Substitutions in a nanobody designed against a DUF1292 protein

The target is a DUF1292 domain-containing protein from Mycoplasmatota: MNKNIINLDVVDRQLTTSDGEKLYVIFDIEENGEHYLVLTDYDAIIFAKEQDQNLIEVTDEGEIDILVDLTMEFAENNFVLDKDGKSDLMKKLIGNDQGENEA

The starting nanobody, numbered sequentially along its chain, is: QVQLQESGGGLVQPGGSLRLSCAASGFTFSSYAMNWVRQAPEKGLEWVSAIGGLLGNTYYKDSVKGRFTVSRDNAKNTLYLQMNSLKPEDAAQYYCAKASLFRPHRYDYRGQGTQVTVSS

The two are predicted to dock like this:
Amino acid sequence: MNKNIINLDVVDRQLTTSDGEKLYVIFDIEENGEHYLVLTDYDAIIFAKEQDQNLIEVTDEGEIDILVDLTMEFAENNFVLDKDGKSDLMKKLIGNDQGENEA
Amino acid sequence: QVQLQESGGGLVQPGGSLRLSCAASGFTFSSYAMNWVRQAPEKGLEWVSAIGGLLGNTYYKDSVKGRFTVSRDNAKNTLYLQMNSLKPEDAAQYYCAKASLFRPHRYDYRGQGTQVTVSS
């Protein structure tokens, strides 16, 4: 299994919110005339889209379904380093979303 | 584990106001978008409002725009829904939810709910 190794802690993937919080671009894609970004803060996955040079969260069920499929495909082909550079962040993020990482 | 507890429901007259609260624990509250959903008798679960996590945007079902305001206090791990100009059609059990994007039932992580009743 040959996965690309991705480090999110690089300048080209970093975004800063208006409150000063950092977000990282896992990947982005243009689909149906929209620019979607799949973002993370190393704990959650955030689906966003560009609107008038701002980012808004995606709430539409159909758009979410598409982004889920794309994110699962991305995770199959890419090993995304966690903060410590030791494990696959995508498995952690999906598990957090699904409730599989309960203490 | 994810724990959510709604409160603030009650009986009000049409045109009245209520403020719902949702206490959250067991996850990094500030990282996640949070949702209000409701269920009236003999009806399915209906999405009402959402507020983003770190992006912070708010979203509303058309029928509640201008009347309902969603907010959050991340320091208190608490989600709010201010409901003004209440109508009989707003009567329902209200739930706060942490959506699961990668599960078939996106609102399975919700509390026990709080009842909103609107009658004259």

All structures, and all judgments of whether a change helps, harms or preserves binding, are computed rather than measured.

The first mutant, G53A/S100L/L101Q/R106L, ranks far lower than the starting design, which remains the reference for comparison. In the reference's CDR3, Leu101 rests against the target's Phe47 and Ile64, Ser100 hydrogen-bonds to the backbone of target Asp97, and Arg106 pairs with target Glu61 and Asp65. In CDR2, the Gly53 backbone bonds to target Glu57. The mutant cannot be placed reliably, and no single substitution can be blamed.

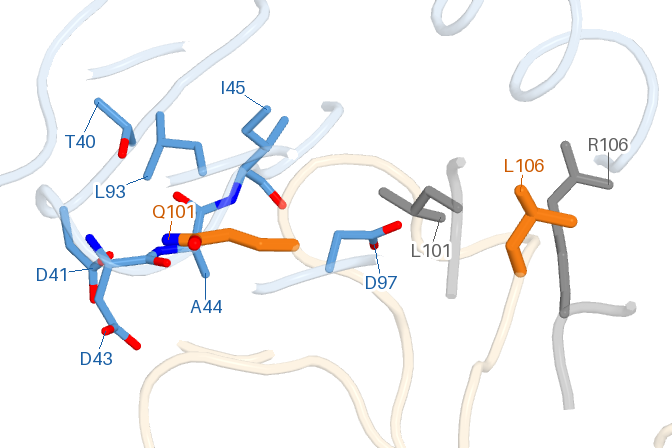
L101Q and R106L, laid onto the reference pose near target Asp41, Ile45 and Asp97, with old side chains gray, new ones orange and target residues blue. The close-ups each come from a single predicted structure, whose polar contacts are dashed; some don't hold up in repeat predictions, and the text doesn't count them.

With Y32N/A33L/G53F/F102Y, computed binding falls sharply. The reference's Phe102 lies among the target's Ile45, Phe47, Val68, Met72 and Ile94, and its Tyr32 bonds to the backbone of target Asp43. A hydroxyl in that nonpolar site, or added bulk at binder positions 33 and 53 beside target Glu57, could be costly, but there is no dependable pose to examine.

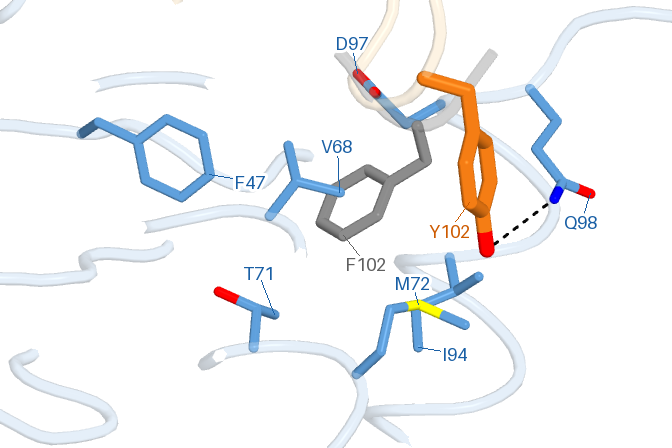
F102Y among target Phe47, Val68, Met72 and Ile94.

S30R/G52M/L101Q/R103Y ranks higher and becomes the reference. The binder shifts, and Arg30 in CDR1, where serine had no lasting contact, forms a salt bridge with target Asp19 and a hydrogen bond with Thr17. Met52 lies against the target's Glu57 and Thr59. Whereas Arg103 leaned on target Gln98, Tyr103 meets the helix bearing Glu61, Ile64 and Val68 and hydrogen-bonds to its Asp65. These gains together seem to outweigh the nonpolar packing given up by the binder's Gln101.

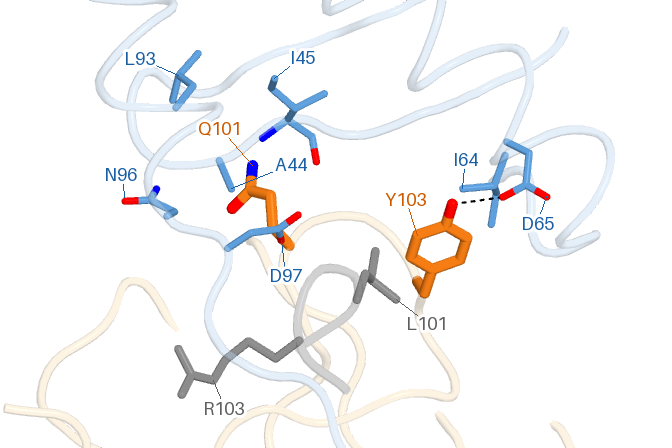
L101Q and R103Y near target Ile45, Ile64, Asp65 and Asp97, with the old binder laid onto the new pose.

By the model, S31K/G53S/F102P/R106E is much less likely to bind. Proline removes the ring that sat against target Ile45, Phe47 and Val68, and glutamate reverses a charge that paired with target Glu61 and Glu100. The Ser31 hydroxyl that bonded to target Asp41 also goes. Any of these could explain why no convincing complex emerges.

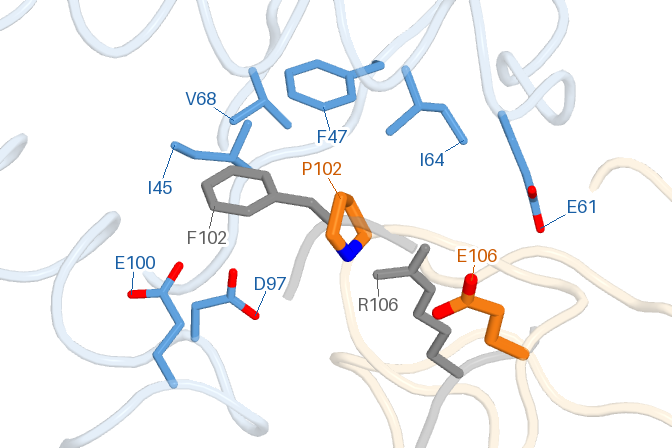
F102P and R106E with target Ile45, Phe47, Glu61, Val68 and Glu100.

The predicted effect of Y103K alone is strongly negative. Lysine might seem suited to the target's Glu61 and Asp65, yet the binder's position becomes uncertain. Positive charge apparently cannot replace a tyrosine whose ring covers target Ile64 and Val68 while it hydrogen-bonds to Asp65.

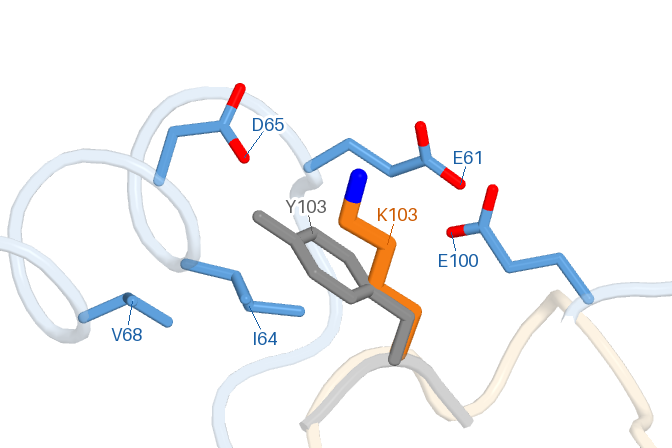
Y103K beside target Glu61, Ile64, Asp65 and Val68.

S31R/M52F/R106N ranks far below the reference. In a shifted pose, the binder's Phe52 keeps methionine's partners, but Arg31 only leans on target Ala44, without serine's bond to Asp41. Asn106 loses the salt bridges to target Glu61 and Glu100, and Arg30 moves from target Asp19 to Asp41. The lost polar contacts are a plausible cause, though their effects cannot be separated.

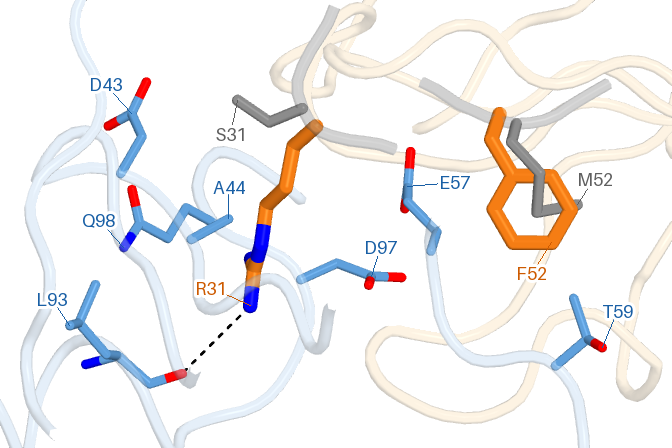
S31R and M52F with target Asp43, Ala44, Glu57 and Thr59.

Computed binding goes up with N57D, which is carried forward. Neither asparagine nor aspartate at this CDR2 position holds a consistent contact with the target. Elsewhere, the binder's Arg30 gains a salt bridge to target Glu21, but the local contacts do not explain the improvement.

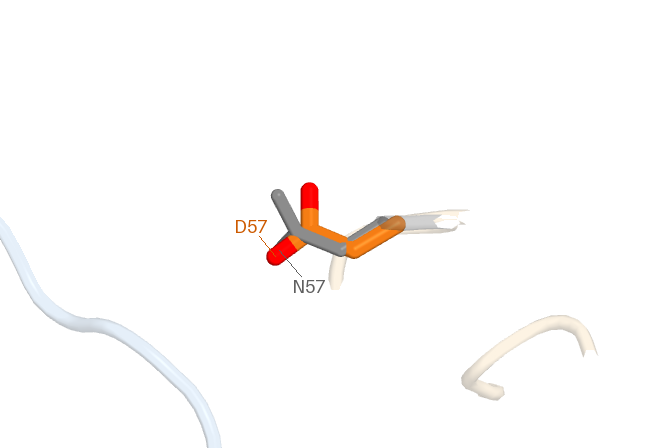
N57D, with no target residue near enough to be drawn.

S31K/H105Y/R106E ranks lower. The binder moves, and its Lys31 rests on target Ala44 without forming a salt bridge. His105 had a main-chain hydrogen bond to target Ala103, whereas Tyr105 only grazes target Thr59. Glu106 loses arginine's pairing with target Glu61 and Glu100, and an acid facing this acidic surface is a likely liability.

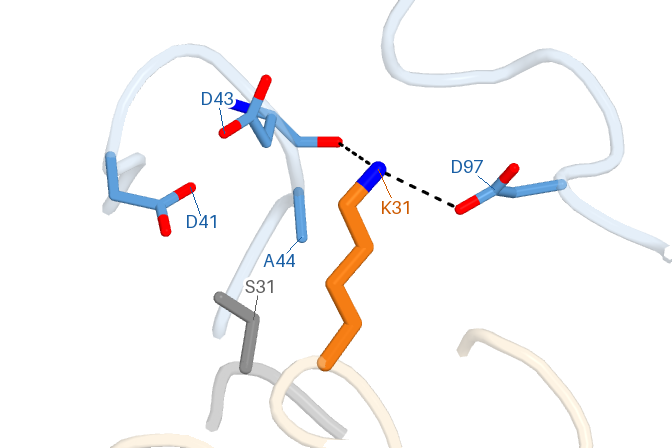
S31K near target Asp41, Asp43 and Ala44.

G53A has a positive predicted effect and joins the reference. The binder's Gly53 only brushes target Glu57, while Ala53 makes a backbone hydrogen bond to it, perhaps because alanine restricts the loop's flexibility. Other contacts are exchanged: Gln101 gains packing against target Ile45, and the binder's Leu55 loses its bond to target Glu57. The same substitution was part of the first mutant, which shows how a poor combination can hide a useful change.

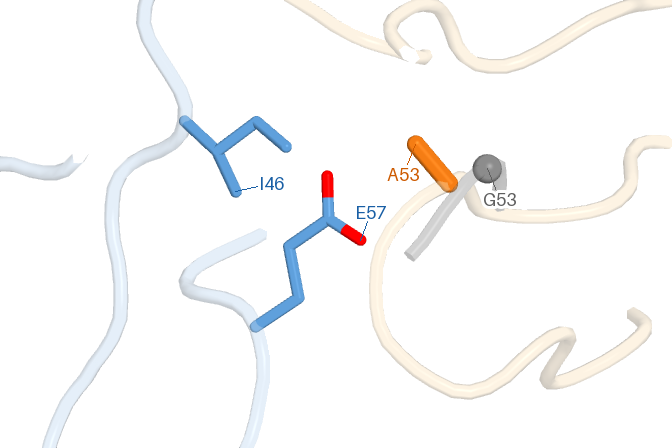
G53A beside target Ile46 and Glu57.

The model finds S31K/L54W/H105Y more likely to bind, and it becomes the reference. The pose shifts. Where Leu54 touched only target Glu57, Trp54 also spreads over the target's Glu21, Leu23, Asp41 and Ile46, keeping the backbone bond. Lys31 trades serine's bond to target Asp41 for a salt bridge with Asp43, and Tyr105 has little contact. S31K and H105Y earlier lost ground alongside R106E, so the broad indole and the retained Arg106 are both candidates for the difference.

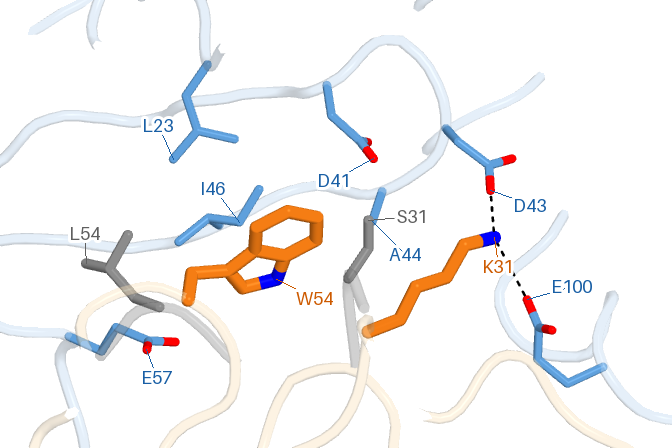
L54W and S31K with target Leu23, Asp41, Asp43, Ile46 and Glu57.

G26A leaves computed binding about the same and is not kept. Glycine and alanine at this CDR1 position both merely skim the target's C-terminal tail around Glu100, so the methyl group seems to have little to gain or disturb.

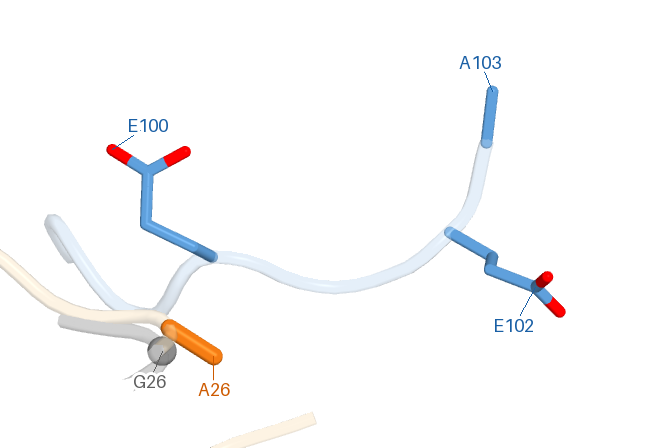
G26A near target Glu100, Glu102 and Ala103.

R30N sends computed binding far down. The binder's Asn30 finds no steady partner, the salt bridge to target Asp19 disappears, and Trp54 loses touch with target Glu21. Arginine's reach and charge both appear valuable at this acidic loop.

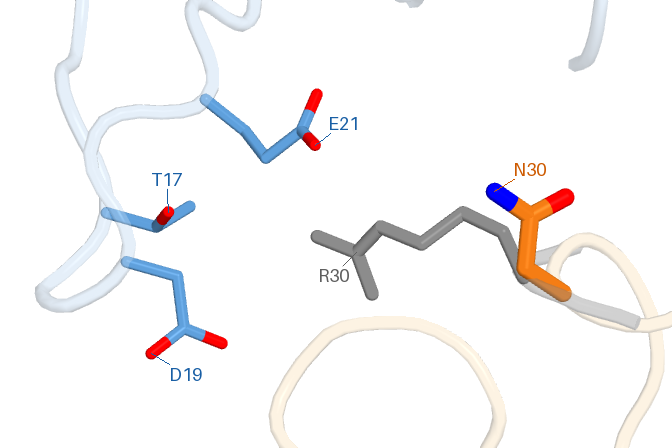
R30N with target Thr17, Asp19 and Glu21.

For K31H/W54L/D57N/Y103R, the predicted effect is large and negative. His31 hydrogen-bonds to target Asp41 in place of the salt bridge with Asp43, and Leu54 retains only target Ile46 from tryptophan's wide footprint. Asn57 lacks the bond that the binder's Asp57 now makes to the backbone of target Glu57, and Arg30 leaves target Asp19. Arg103 forms salt bridges with target Glu61 and Asp65, but these evidently do not compensate.

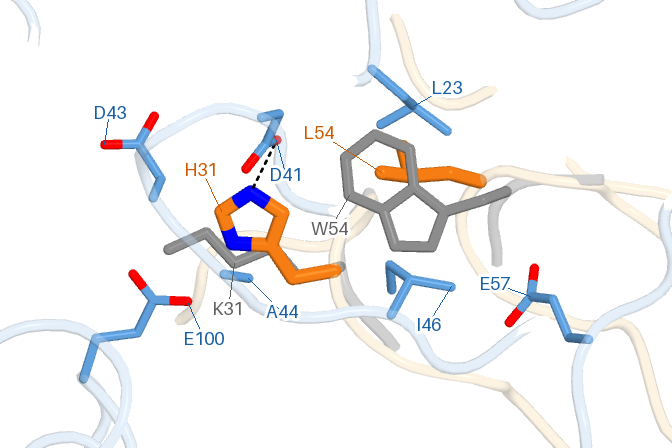
W54L and K31H with target Leu23, Asp41, Asp43 and Ile46.

G26H/Y32V/F102Y is less likely to bind, by the model. Neither His26 nor Val32 engages the target, so Tyr32's contact with target Glu100 is lost. Tyr102 still meets target Ile45 and Phe47 but no longer Val68, and Arg30 again strays from target Asp19. A hydroxyl may suit the nonpolar patch poorly, although the accompanying substitutions leave this unproven.

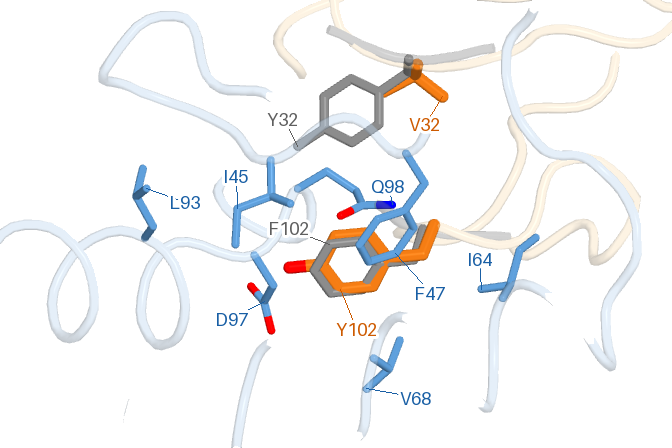
F102Y and Y32V with target Ile45, Phe47, Val68 and Asp97.

On its own, Y103R ranks lower. Arginine keeps contact with target Ile64 and forms salt bridges to Glu61 and Asp65, where tyrosine offered packing and a hydrogen bond. Taken with the lysine result, this suggests that the helix prefers an aromatic ring to a flexible cation, perhaps because exposed ion pairs scarcely repay the cost of shedding water.

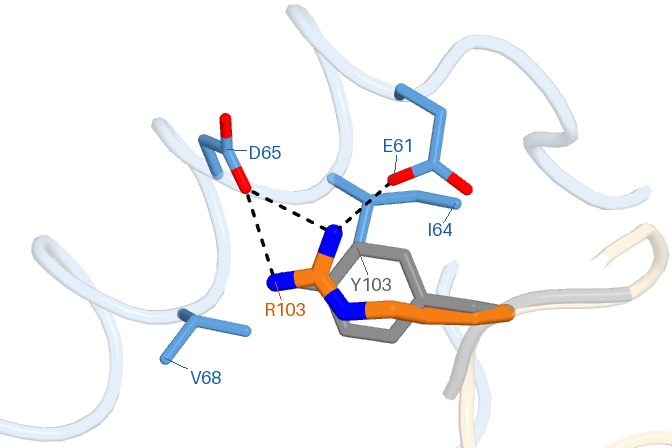
Y103R against target Glu61, Ile64, Asp65 and Val68.

Computed binding drops steeply for R30S/W54L/Y103R. These reversions to the starting residues remove the arginine paired with target Asp19, the indole over target Leu23 and Ile46, and the ring against target Ile64. No trustworthy pose is found, presumably because all three binder loops lose support at once.

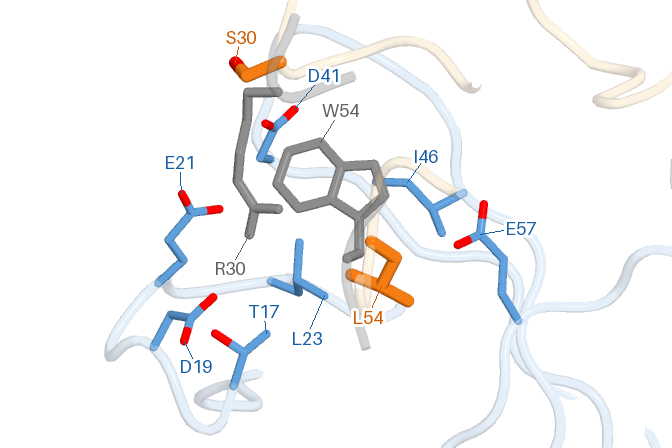
W54L and R30S with target Asp19, Glu21, Leu23 and Ile46.

R30Y has a negative predicted effect. The binder's Tyr30 gives up the salt bridge to target Asp19 and hydrogen-bonds to Asp41 and Asp43 instead, while Trp54 loses target Glu21. The replacement bonds may explain why tyrosine costs less than asparagine, though it still falls short of arginine.

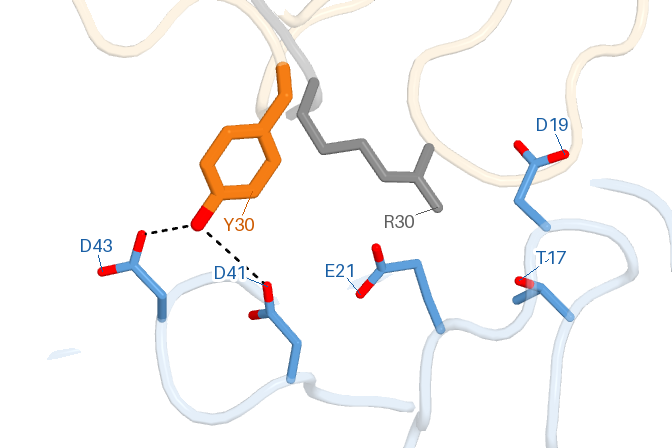
R30Y with target Asp19, Glu21, Asp41 and Asp43.

The best design overall is S30R/S31K/G52M/G53A/L54W/N57D/L101Q/R103Y/H105Y, which ranks far above the start and has a confidently predicted interface. Its sequence is: QVQLQESGGGLVQPGGSLRLSCAASGFTFRKYAMNWVRQAPEKGLEWVSAIMAWLGDTYYKDSVKGRFTVSRDNAKNTLYLQMNSLKPEDAAQYYCAKASQFYPYRYDYRGQGTQVTVSS

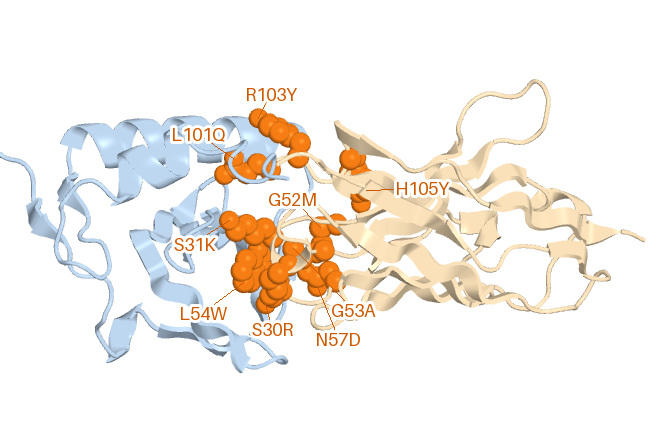
The whole final complex, with the target pale blue, the binder pale orange and side chains that differ from the start as orange spheres.

Against this acidic target, the predictions favor positive charges at particular sites and aromatic rings over the nonpolar patches. In CDR1 they favor a long cation, Arg30, reaching target Asp19. Lys31 beside target Asp43 and, in CDR3, Arg106 beside target Glu61 fit the same pattern, although those positions change only in combinations.

In CDR2 they favor a broad ring, Trp54, across target Glu21, Leu23, Asp41 and Ile46, and a small Ala53, with the loop's backbone hydrogen-bonding to target Glu57. Met52 adds packing against target Glu57 and Thr59, and the binder's Asp57 is preferred to asparagine for reasons that remain unclear. In CDR3 they favor a nonpolar ring, Phe102, on target Ile45, Phe47 and Val68, and a hydrogen-bonding ring, Tyr103, on target Ile64 and Asp65.

The clearest things to avoid are a neutral residue in place of Arg30 and a cation in place of Tyr103, even one that forms new salt bridges. Every combination that shrinks Trp54 or replaces Phe102 or Arg106 also ranks lower, so the predictions favor keeping those binder residues.